# Designing a minibinder for a Streptomyces acyl-CoA thioesterase

The target is an acyl-CoA thioesterase from Streptomyces, and the binder is an 85-residue miniprotein. Every structure and every rise or fall in binding described here comes from computation, with no measurement to confirm it.

Target sequence: MAGGPAAPRPHPERLHRAHYSYWAPLRSRIGDVDSNQHVNFIALATWYDEAVAAFTLDSIGTTAGSPVPDLPPRSYRIRYLGEVTYPGDYEVALTVRSVDTGSVHYELGVFRGNTCLGVADAIGPRGEPSAGR

Starting design: MTTKEKIEKKLEELVKKGKADKEVTEEEAQEVMNLLNKFMREEKEELVINATALRLLIVQKMLKEYKAYKEGKIKNIRPLDLPKN

Co-folded model of the target and the binder:
Amino acid sequence: MAGGPAAPRPHPERLHRAHYSYWAPLRSRIGDVDSNQHVNFIALATWYDEAVAAFTLDSIGTTAGSPVPDLPPRSYRIRYLGEVTYPGDYEVALTVRSVDTGSVHYELGVFRGNTCLGVADAIGPRGEPSAGR
Amino acid sequence: MTTKEKIEKKLEELVKKGKADKEVTEEEAQEVMNLLNKFMREEKEELVINATALRLLIVQKMLKEYKAYKEGKIKNIRPLDLPKN
Repeated sequence: MAGGPAAPRPHPERLHRAHYSYWAPLRSRIGDVDSNQHVNFIALATWYDEAVAAFTLDSIGTTAGSPVPDLPPRSYRIRYLGEVTYPGDYEVALTVRSVDTGSVHYELGVFRGNTCLGVADAIGPRGEPSAGR
Repeated sequence: MTTKEKIEKKLEELVKKGKADKEVTEEEAQEVMNLLNKFMREEKEELVINATALRLLIVQKMLKEYKAYKEGKIKNIRPLDLPKN
């Protein structure tokens, strides 16, 4: 039965490694597996959250007195494209789409080799308008 | 009500509990996690999750892993992934 509607899908470039400028390797863990033997939603969401944190730390360097970025994303928009399994070695890809006065938009993807298994968009605060950036 | 709509409603409840500093039970968290896993595999649609709800669910996932470790069901939990309580 044909008739898959035009569900929202990511722009095709989001599915390619060349779209992203930052890469973090991640390995699935036994604790990530749900009752269906697949890496669960929360574990995948955590991978995106960790990639943003790693990018932020690498971007500002390790600054004494500010060991944890205070700019974690406020929300994630997540699309699952293919199964992520245990065990497995994966990469989380990230690029900064835009930076506004009050927010940062990250584009993210999960890859196994050249295969994109999911994409996400993260929206987070840019940080306090105060000094100490 | 669709699976997505059920999830969105329950995530909103978690956000309210998080902001009110109220406890989220293992049963509440597991129900939401089951719905999320079902949605992820079956619907292939995007889902937006607020960070407050996400972090409450992460804590519950970590507590579940710790419990399984203590019961001998898994052997490899990194100490830094455990709750500090």

Target residues are always marked "target", and all others belong to the binder. The binder's second and third helices gather around target F41 and I42, presenting M33, L36, M40, L57 and I58. Between these helices, a short strand pairs with the target's sheet through backbone hydrogen bonds, L47 to target I78 and I49 to target Y76. Salt bridges lie around the edges.

Each trial alters the parent sequence, meaning the best design so far.

## Trial 1

Problem: Loop residue K44 grazes target Y80 and L81, strand residue V48 rests on target R77, and loop residue I74 has no steady partner. What does K44→M/V48→S/I74→M do?

Solution: The predicted effect is strongly negative, and the parent sequence stays. The complex cannot be modelled with confidence, so the cause is uncertain. Serine favors strands less than valine and offers less packing surface, which may contribute.

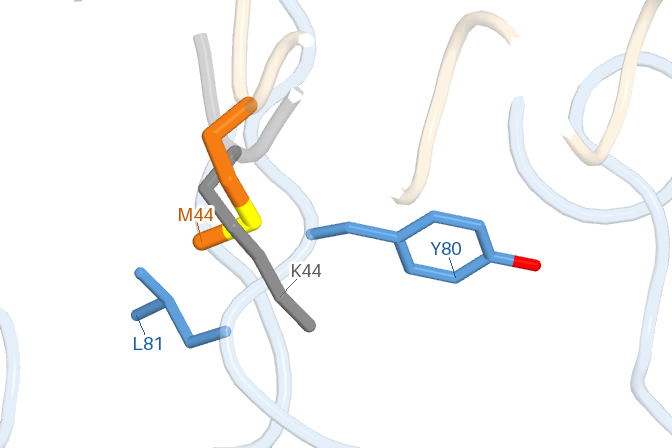
K44→M near target Y80 and L81, with the old side chain gray, the new one orange and target residues blue. These views use one predicted model apiece and draw its polar contacts as dashes; the text counts only contacts that most of the models share.

## Trial 2

Problem: E46, just before the strand, lies against target R77 and R79 and forms a salt bridge with R77. How does the shorter acid of E46→D fare?

Solution: Predicted binding is improved, and this becomes the parent sequence. D46 still touches both arginines, but its salt bridge moves to target R79. R55 gains contact with target P72, while R41 loses its bridge to target D34. Aspartate may hold its charge in a better place, with less flexibility to give up on binding.

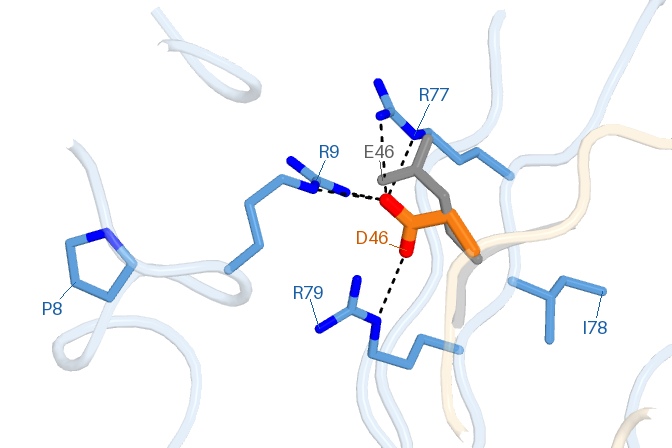
E46→D with target R9, R77, I78 and R79.

## Trial 3

Problem: I58, in the third helix, now only brushes target I42 and T46. What follows from I58→M?

Solution: Predicted binding is essentially unchanged, so I58 stays. Methionine reaches target T46, and the bridge from R41 to target D34 returns, but added contacts need not bring a net gain.

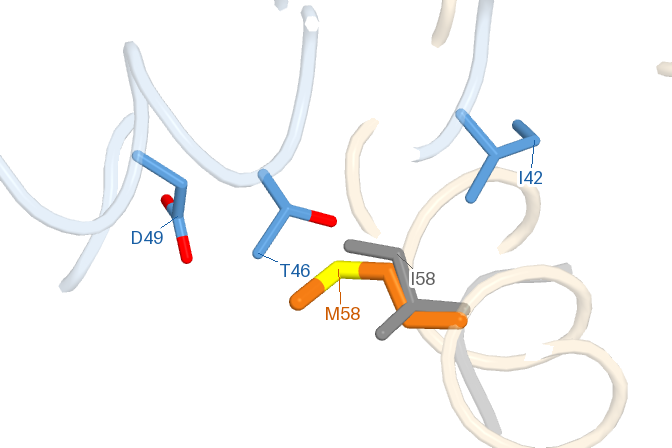
I58→M with target I42, T46 and D49.

## Trial 4

Problem: A51 begins the third helix, touching target R74 and hydrogen-bonding to it backbone to backbone. In a loop, K75 has no steady partner and N76 grazes target I30. What comes of A51→Y/K75→N/N76→E?

Solution: Computed binding holds about level, and the parent sequence is kept. Y51 preserves the backbone bond and reaches target P72. However, the binder shifts, R55 leaves target P72, and D46 loses packing against target R79. These changes may offset each other.

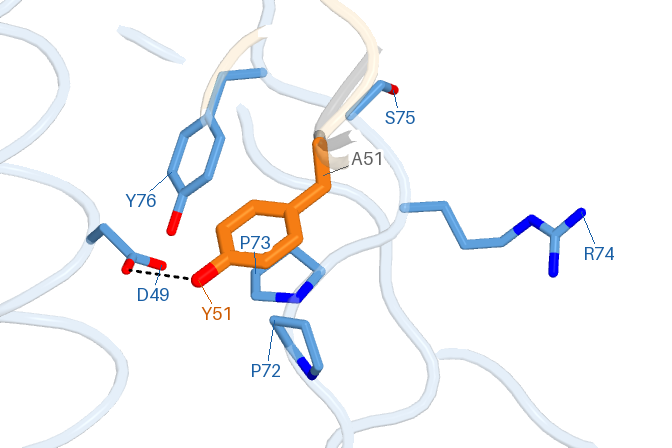
A51→Y with target P72, P73, R74 and Y76.

## Trial 5

Problem: L36, in the second helix, sits against target F41 and I42. What happens with L36→Q?

Solution: This replacement is expected to reduce affinity sharply and is dropped. The binder shifts, and Q36 leaves target I42 for target N40. It hydrogen-bonds to the backbone of target F41, but N37 loses its own bond there. A polar amide probably cannot stand in for leucine against these hydrophobic side chains.

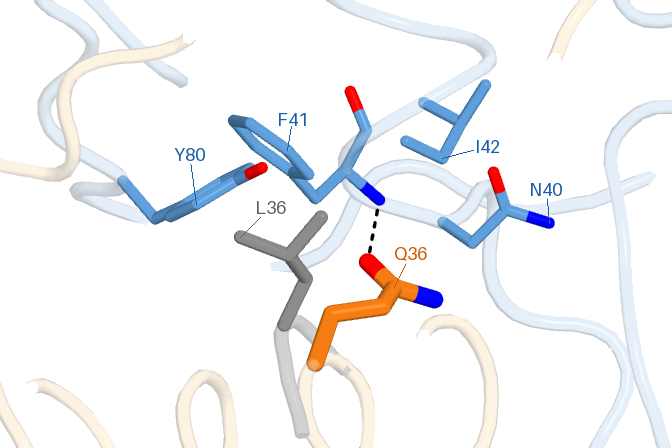
L36→Q with target N40, F41, I42 and Y80.

## Trial 6

Problem: A51 touches target R74, E65 in the third helix lies on target G31, and K75 has no steady contact. What is the effect of A51→Y/E65→D/K75→D?

Solution: Predicted binding hardly moves, and nothing is carried forward. Y51 spreads over target P72, R74 and Y76, again as R55 loses target P72, so the ring may be trading one contact for another. The shorter D65 only skims target G31.

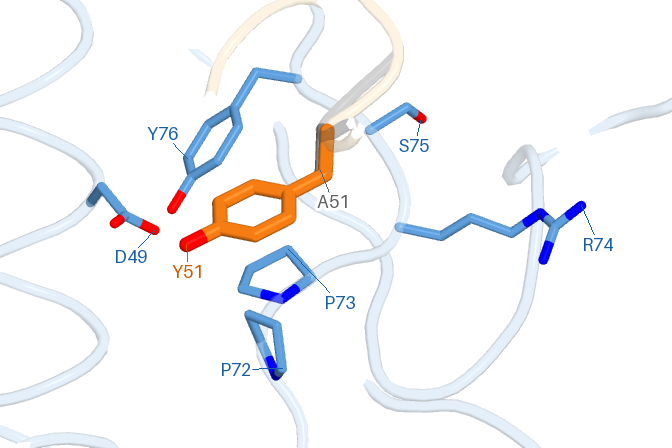
A51→Y with target P72, R74, S75 and Y76.

## Trial 7

Problem: K44 lightly touches target R79 and Y80, A51 meets target R74, and K84 near the binder's end has no steady partner. How does K44→W/A51→W/K84→H turn out?

Solution: Computed binding goes down steeply, so the parent sequence remains. W44 lies on target L81, and W51 makes much the same contacts as tyrosine did. These contacts do not explain the drop. K44 was also replaced in trial 1, which makes it a suspect, though neither trial isolates it.

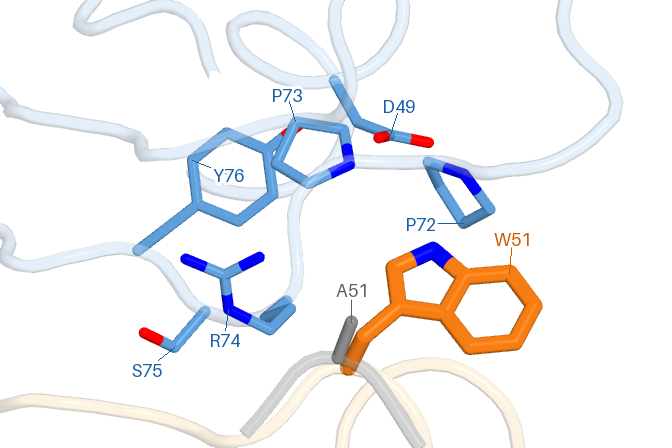
A51→W with target P72, P73, R74 and Y76.

## Trial 8

Problem: E8, in the first helix, has no steady target contact. N50 ends the strand, grazing target R74 and S75, and A51 rests on target R74. What does E8→I/N50→P/A51→Y bring?

Solution: The predicted effect is positive, and all three replacements enter the parent sequence. I8 and P50 add no contacts. Y51 takes up target P72 as R55 leaves it, and I49 now meets target F41. Since Y51 brought no net gain in earlier combinations, its companions may matter. Proline could stiffen the junction of strand and helix, but no single replacement can be credited.

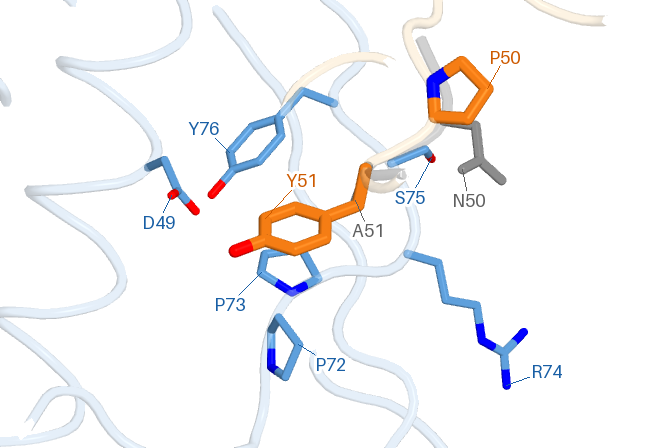
A51→Y and N50→P with target P72, R74, S75 and Y76.

## Trial 9

Problem: K4, in the first helix, has no steady partner. L36 covers target F41 and I42, while M40, a helical turn later, touches target N40, F41 and Y80. What results from K4→L/L36→Q/M40→Q?

Solution: Predicted binding is greatly reduced, and the set is discarded. The binder shifts, Q36 hydrogen-bonds to target N40, and Q40 retains only target F41. M33 leaves target I42, and N37 loses its bond to the backbone of target F41. Given trial 5, Q36 could account for much of this.

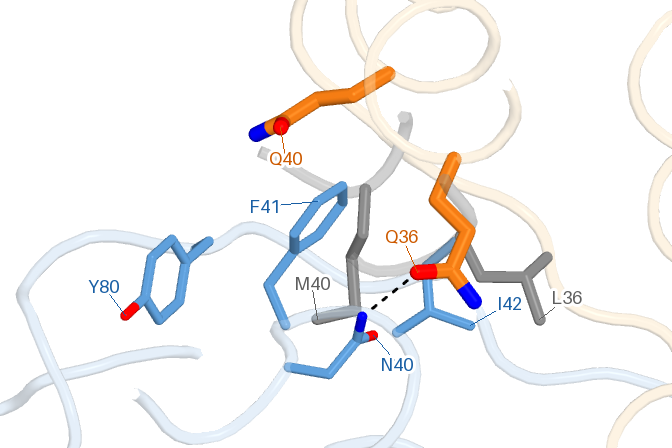
M40→Q and L36→Q with target N40, F41, I42 and Y80, the old binder overlaid on the new model.

## Trial 10

Problem: K64, in the third helix, makes no steady target contact. Does K64→R matter?

Solution: The predicted effect is neutral, and K64 stays. Arginine keeps the charge and likewise finds no partner. K61 forms a salt bridge with target D32, without evident benefit.

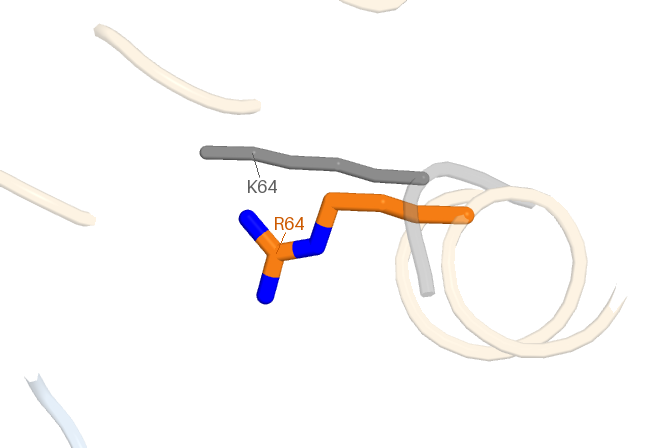
K64→R, with no target residue near enough to draw.

## Trial 11

Problem: M40 touches target N40, F41 and Y80. I58 brushes target I42 and T46, and N76 brushes target I30. What does M40→Q/I58→M/N76→E do?

Solution: Computed binding stays about the same, leaving the parent sequence in place. Q40 still lies against target F41 and Y80 and hydrogen-bonds to the backbone of target V39 and F41. M58 remains marginal, and E76 has no steady contact. Position 40 seems able to accept an amide when its polar group finds partners.

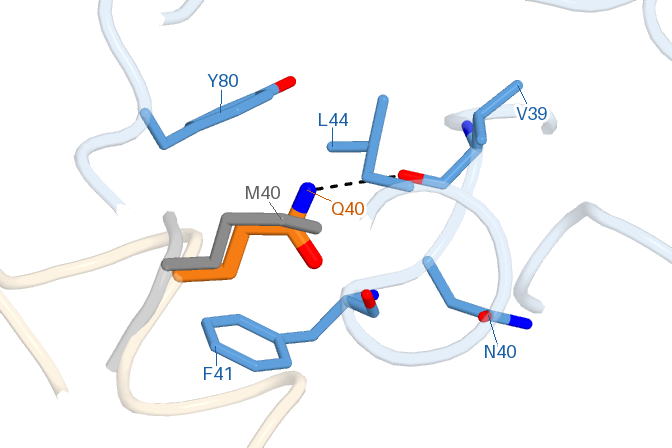
M40→Q with target V39, N40, F41 and Y80.

## Trial 12

Problem: L36 still contacts target F41 and I42. How does L36→Q behave now that the parent sequence carries I8, P50 and Y51?

Solution: Once more the predicted effect is strongly negative, and leucine is retained. Q36 touches target F41 but loses target I42, and new contact between L54 and target I42 does not compensate. The same result in two backgrounds suggests that this spot needs hydrophobic packing.

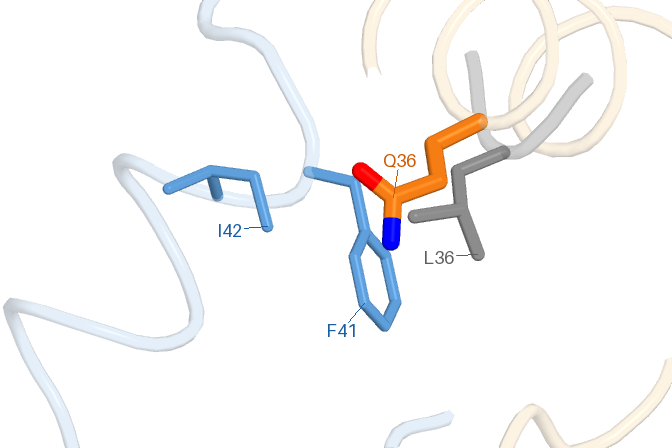
L36→Q with target F41 and I42.

## Trial 13

Problem: Loop residue K75 has no steady partner on the target. What is the effect of K75→N alone?

Solution: Predicted binding is effectively unchanged, and K75 is kept. Asparagine finds no partner either, so the charge here appears unimportant.

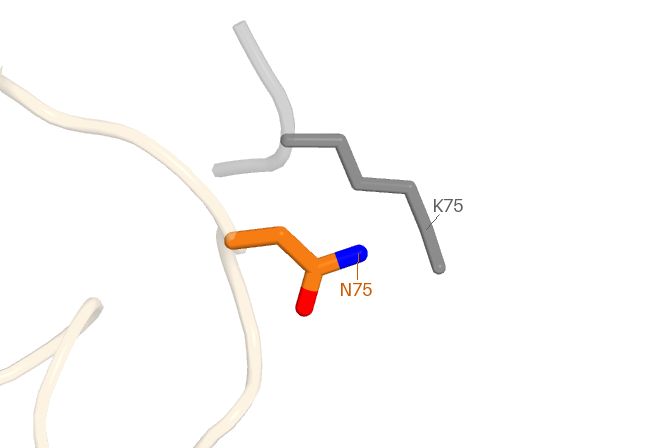
K75→N, with the old binder overlaid on the new model and no target residue near enough to draw.

## Trial 14

Problem: Along the second helix, M33 lies on target I42, L36 meets target F41 and I42, and R41 grazes target D34. What follows from M33→P/L36→A/R41→N?

Solution: The combination is expected to reduce affinity substantially and is not kept. The binder shifts, P33 touches target N40 and I42, A36 reaches only target F41, and N41 has no steady contact. Alanine probably underfills leucine's space, and proline may distort the helix, but their effects cannot be separated.

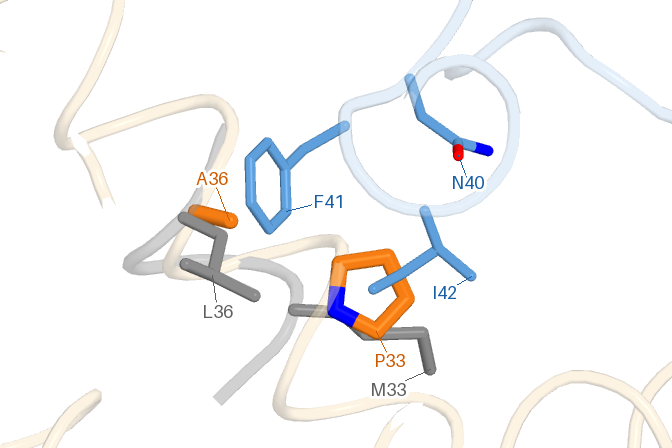
M33→P and L36→A with target N40, F41 and I42.

## Trial 15

Problem: D81, in the binder's tail, lies against target R29 and forms a salt bridge with it. What happens with D81→L?

Solution: Computed binding shows no clear change, so D81 stays. Leucine settles against target L26 and E50 instead, while K61 swaps its bond to target G31 for a bridge to target D32. The tail seems able to exchange one modest contact for another.

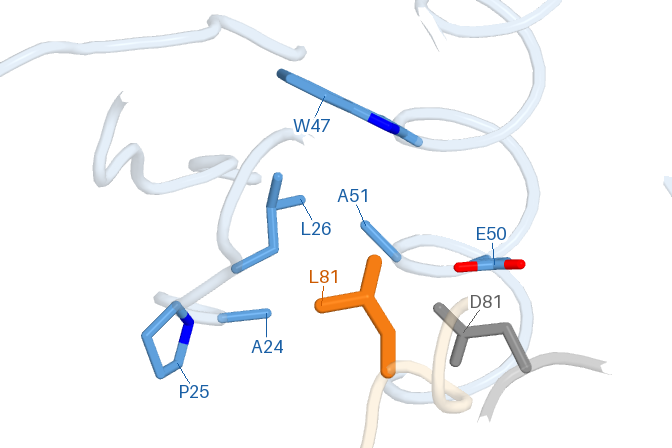
D81→L with target L26, W47 and E50, the old binder overlaid on the new model.

## Trial 16

Problem: P50 grazes target R74 and S75, and Y51 lies on target P72 and R74. K61, in the third helix, touches target I42 and hydrogen-bonds to the backbone of target G31. How does P50→Q/Y51→F/K61→Q fare?

Solution: Predicted binding is reduced, and the parent sequence stands. F51 keeps the backbone bond to target R74 but no longer packs against it. Q61 loses the bond to target G31 and only skims its neighbors. Either loss could contribute, as could greater flexibility at Q50.

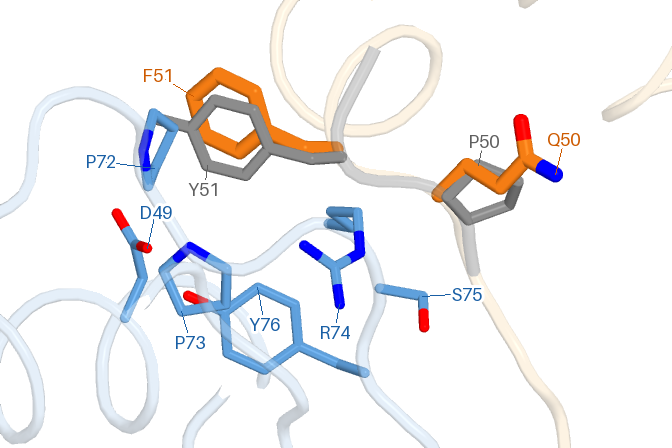
Y51→F and P50→Q with target P72, R74, S75 and Y76.

## Trial 17

Problem: Loop residue I77 rests on target I30. What does I77→M do?

Solution: The predicted effect is negligible, and I77 is retained. Methionine makes no steady contact, while D46 gains a salt bridge with target R9. The contact with target I30 may be minor, or its loss may be offset.

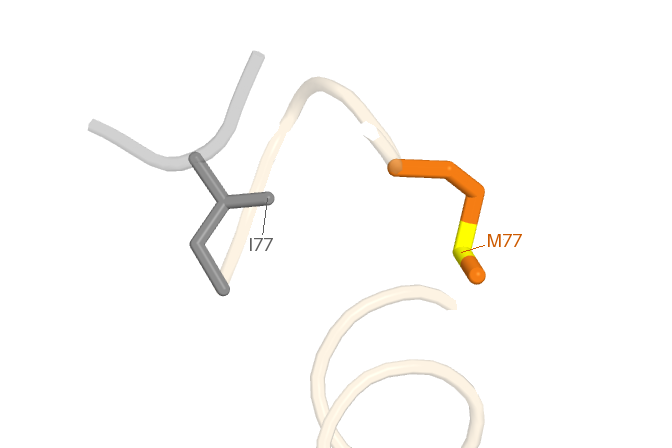
I77→M, with the old binder overlaid on the new model and no target residue near enough to draw.

## What this target wants from a binder

The best design comes from trial 8 and carries E8→I/E46→D/N50→P/A51→Y. Its interface is modelled with confidence, and its predicted binding is greatly improved over the start.

Final design: MTTKEKIIKKLEELVKKGKADKEVTEEEAQEVMNLLNKFMREEKEDLVIPYTALRLLIVQKMLKEYKAYKEGKIKNIRPLDLPKN

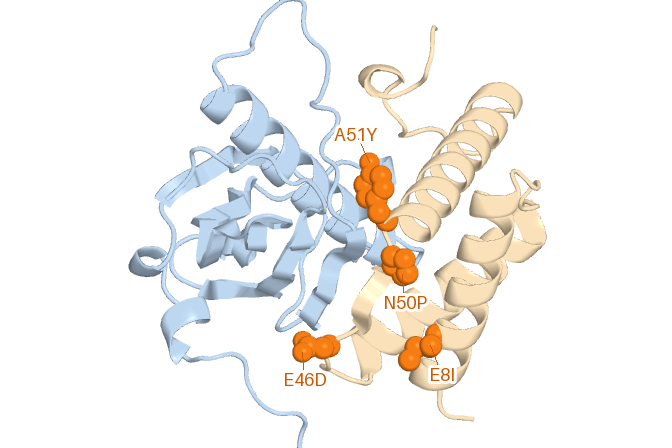
The final complex, with the target pale blue, the binder pale orange and side chains that differ from the start as orange spheres.

The predictions favor hydrophobic cover for target F41 and I42. L36 is the best-supported anchor, surrounded by M33, M40, L47, I49 and L57. Position 40 appears more forgiving and can take a hydrogen-bonding glutamine.

They also favor a binder that extends the target's sheet, with backbone bonds from positions 47, 49 and 51 to target I78, Y76 and R74. At one end, aspartate at 46 suits target R77 and R79 better than glutamate. At the other, P50 and Y51 are favored as part of a set with I8. K61 is worth keeping near target G31 and I42, although it was never tested alone.

The predictions argue against glutamine at 36 and, less directly, against alanine there or proline at 33. Replacing K44 or V48 calls for caution, since both changed only in sets with large predicted losses. The replacements tried at 58, 64, 75, 77 and 81 make little predicted difference, even when a salt bridge comes or goes.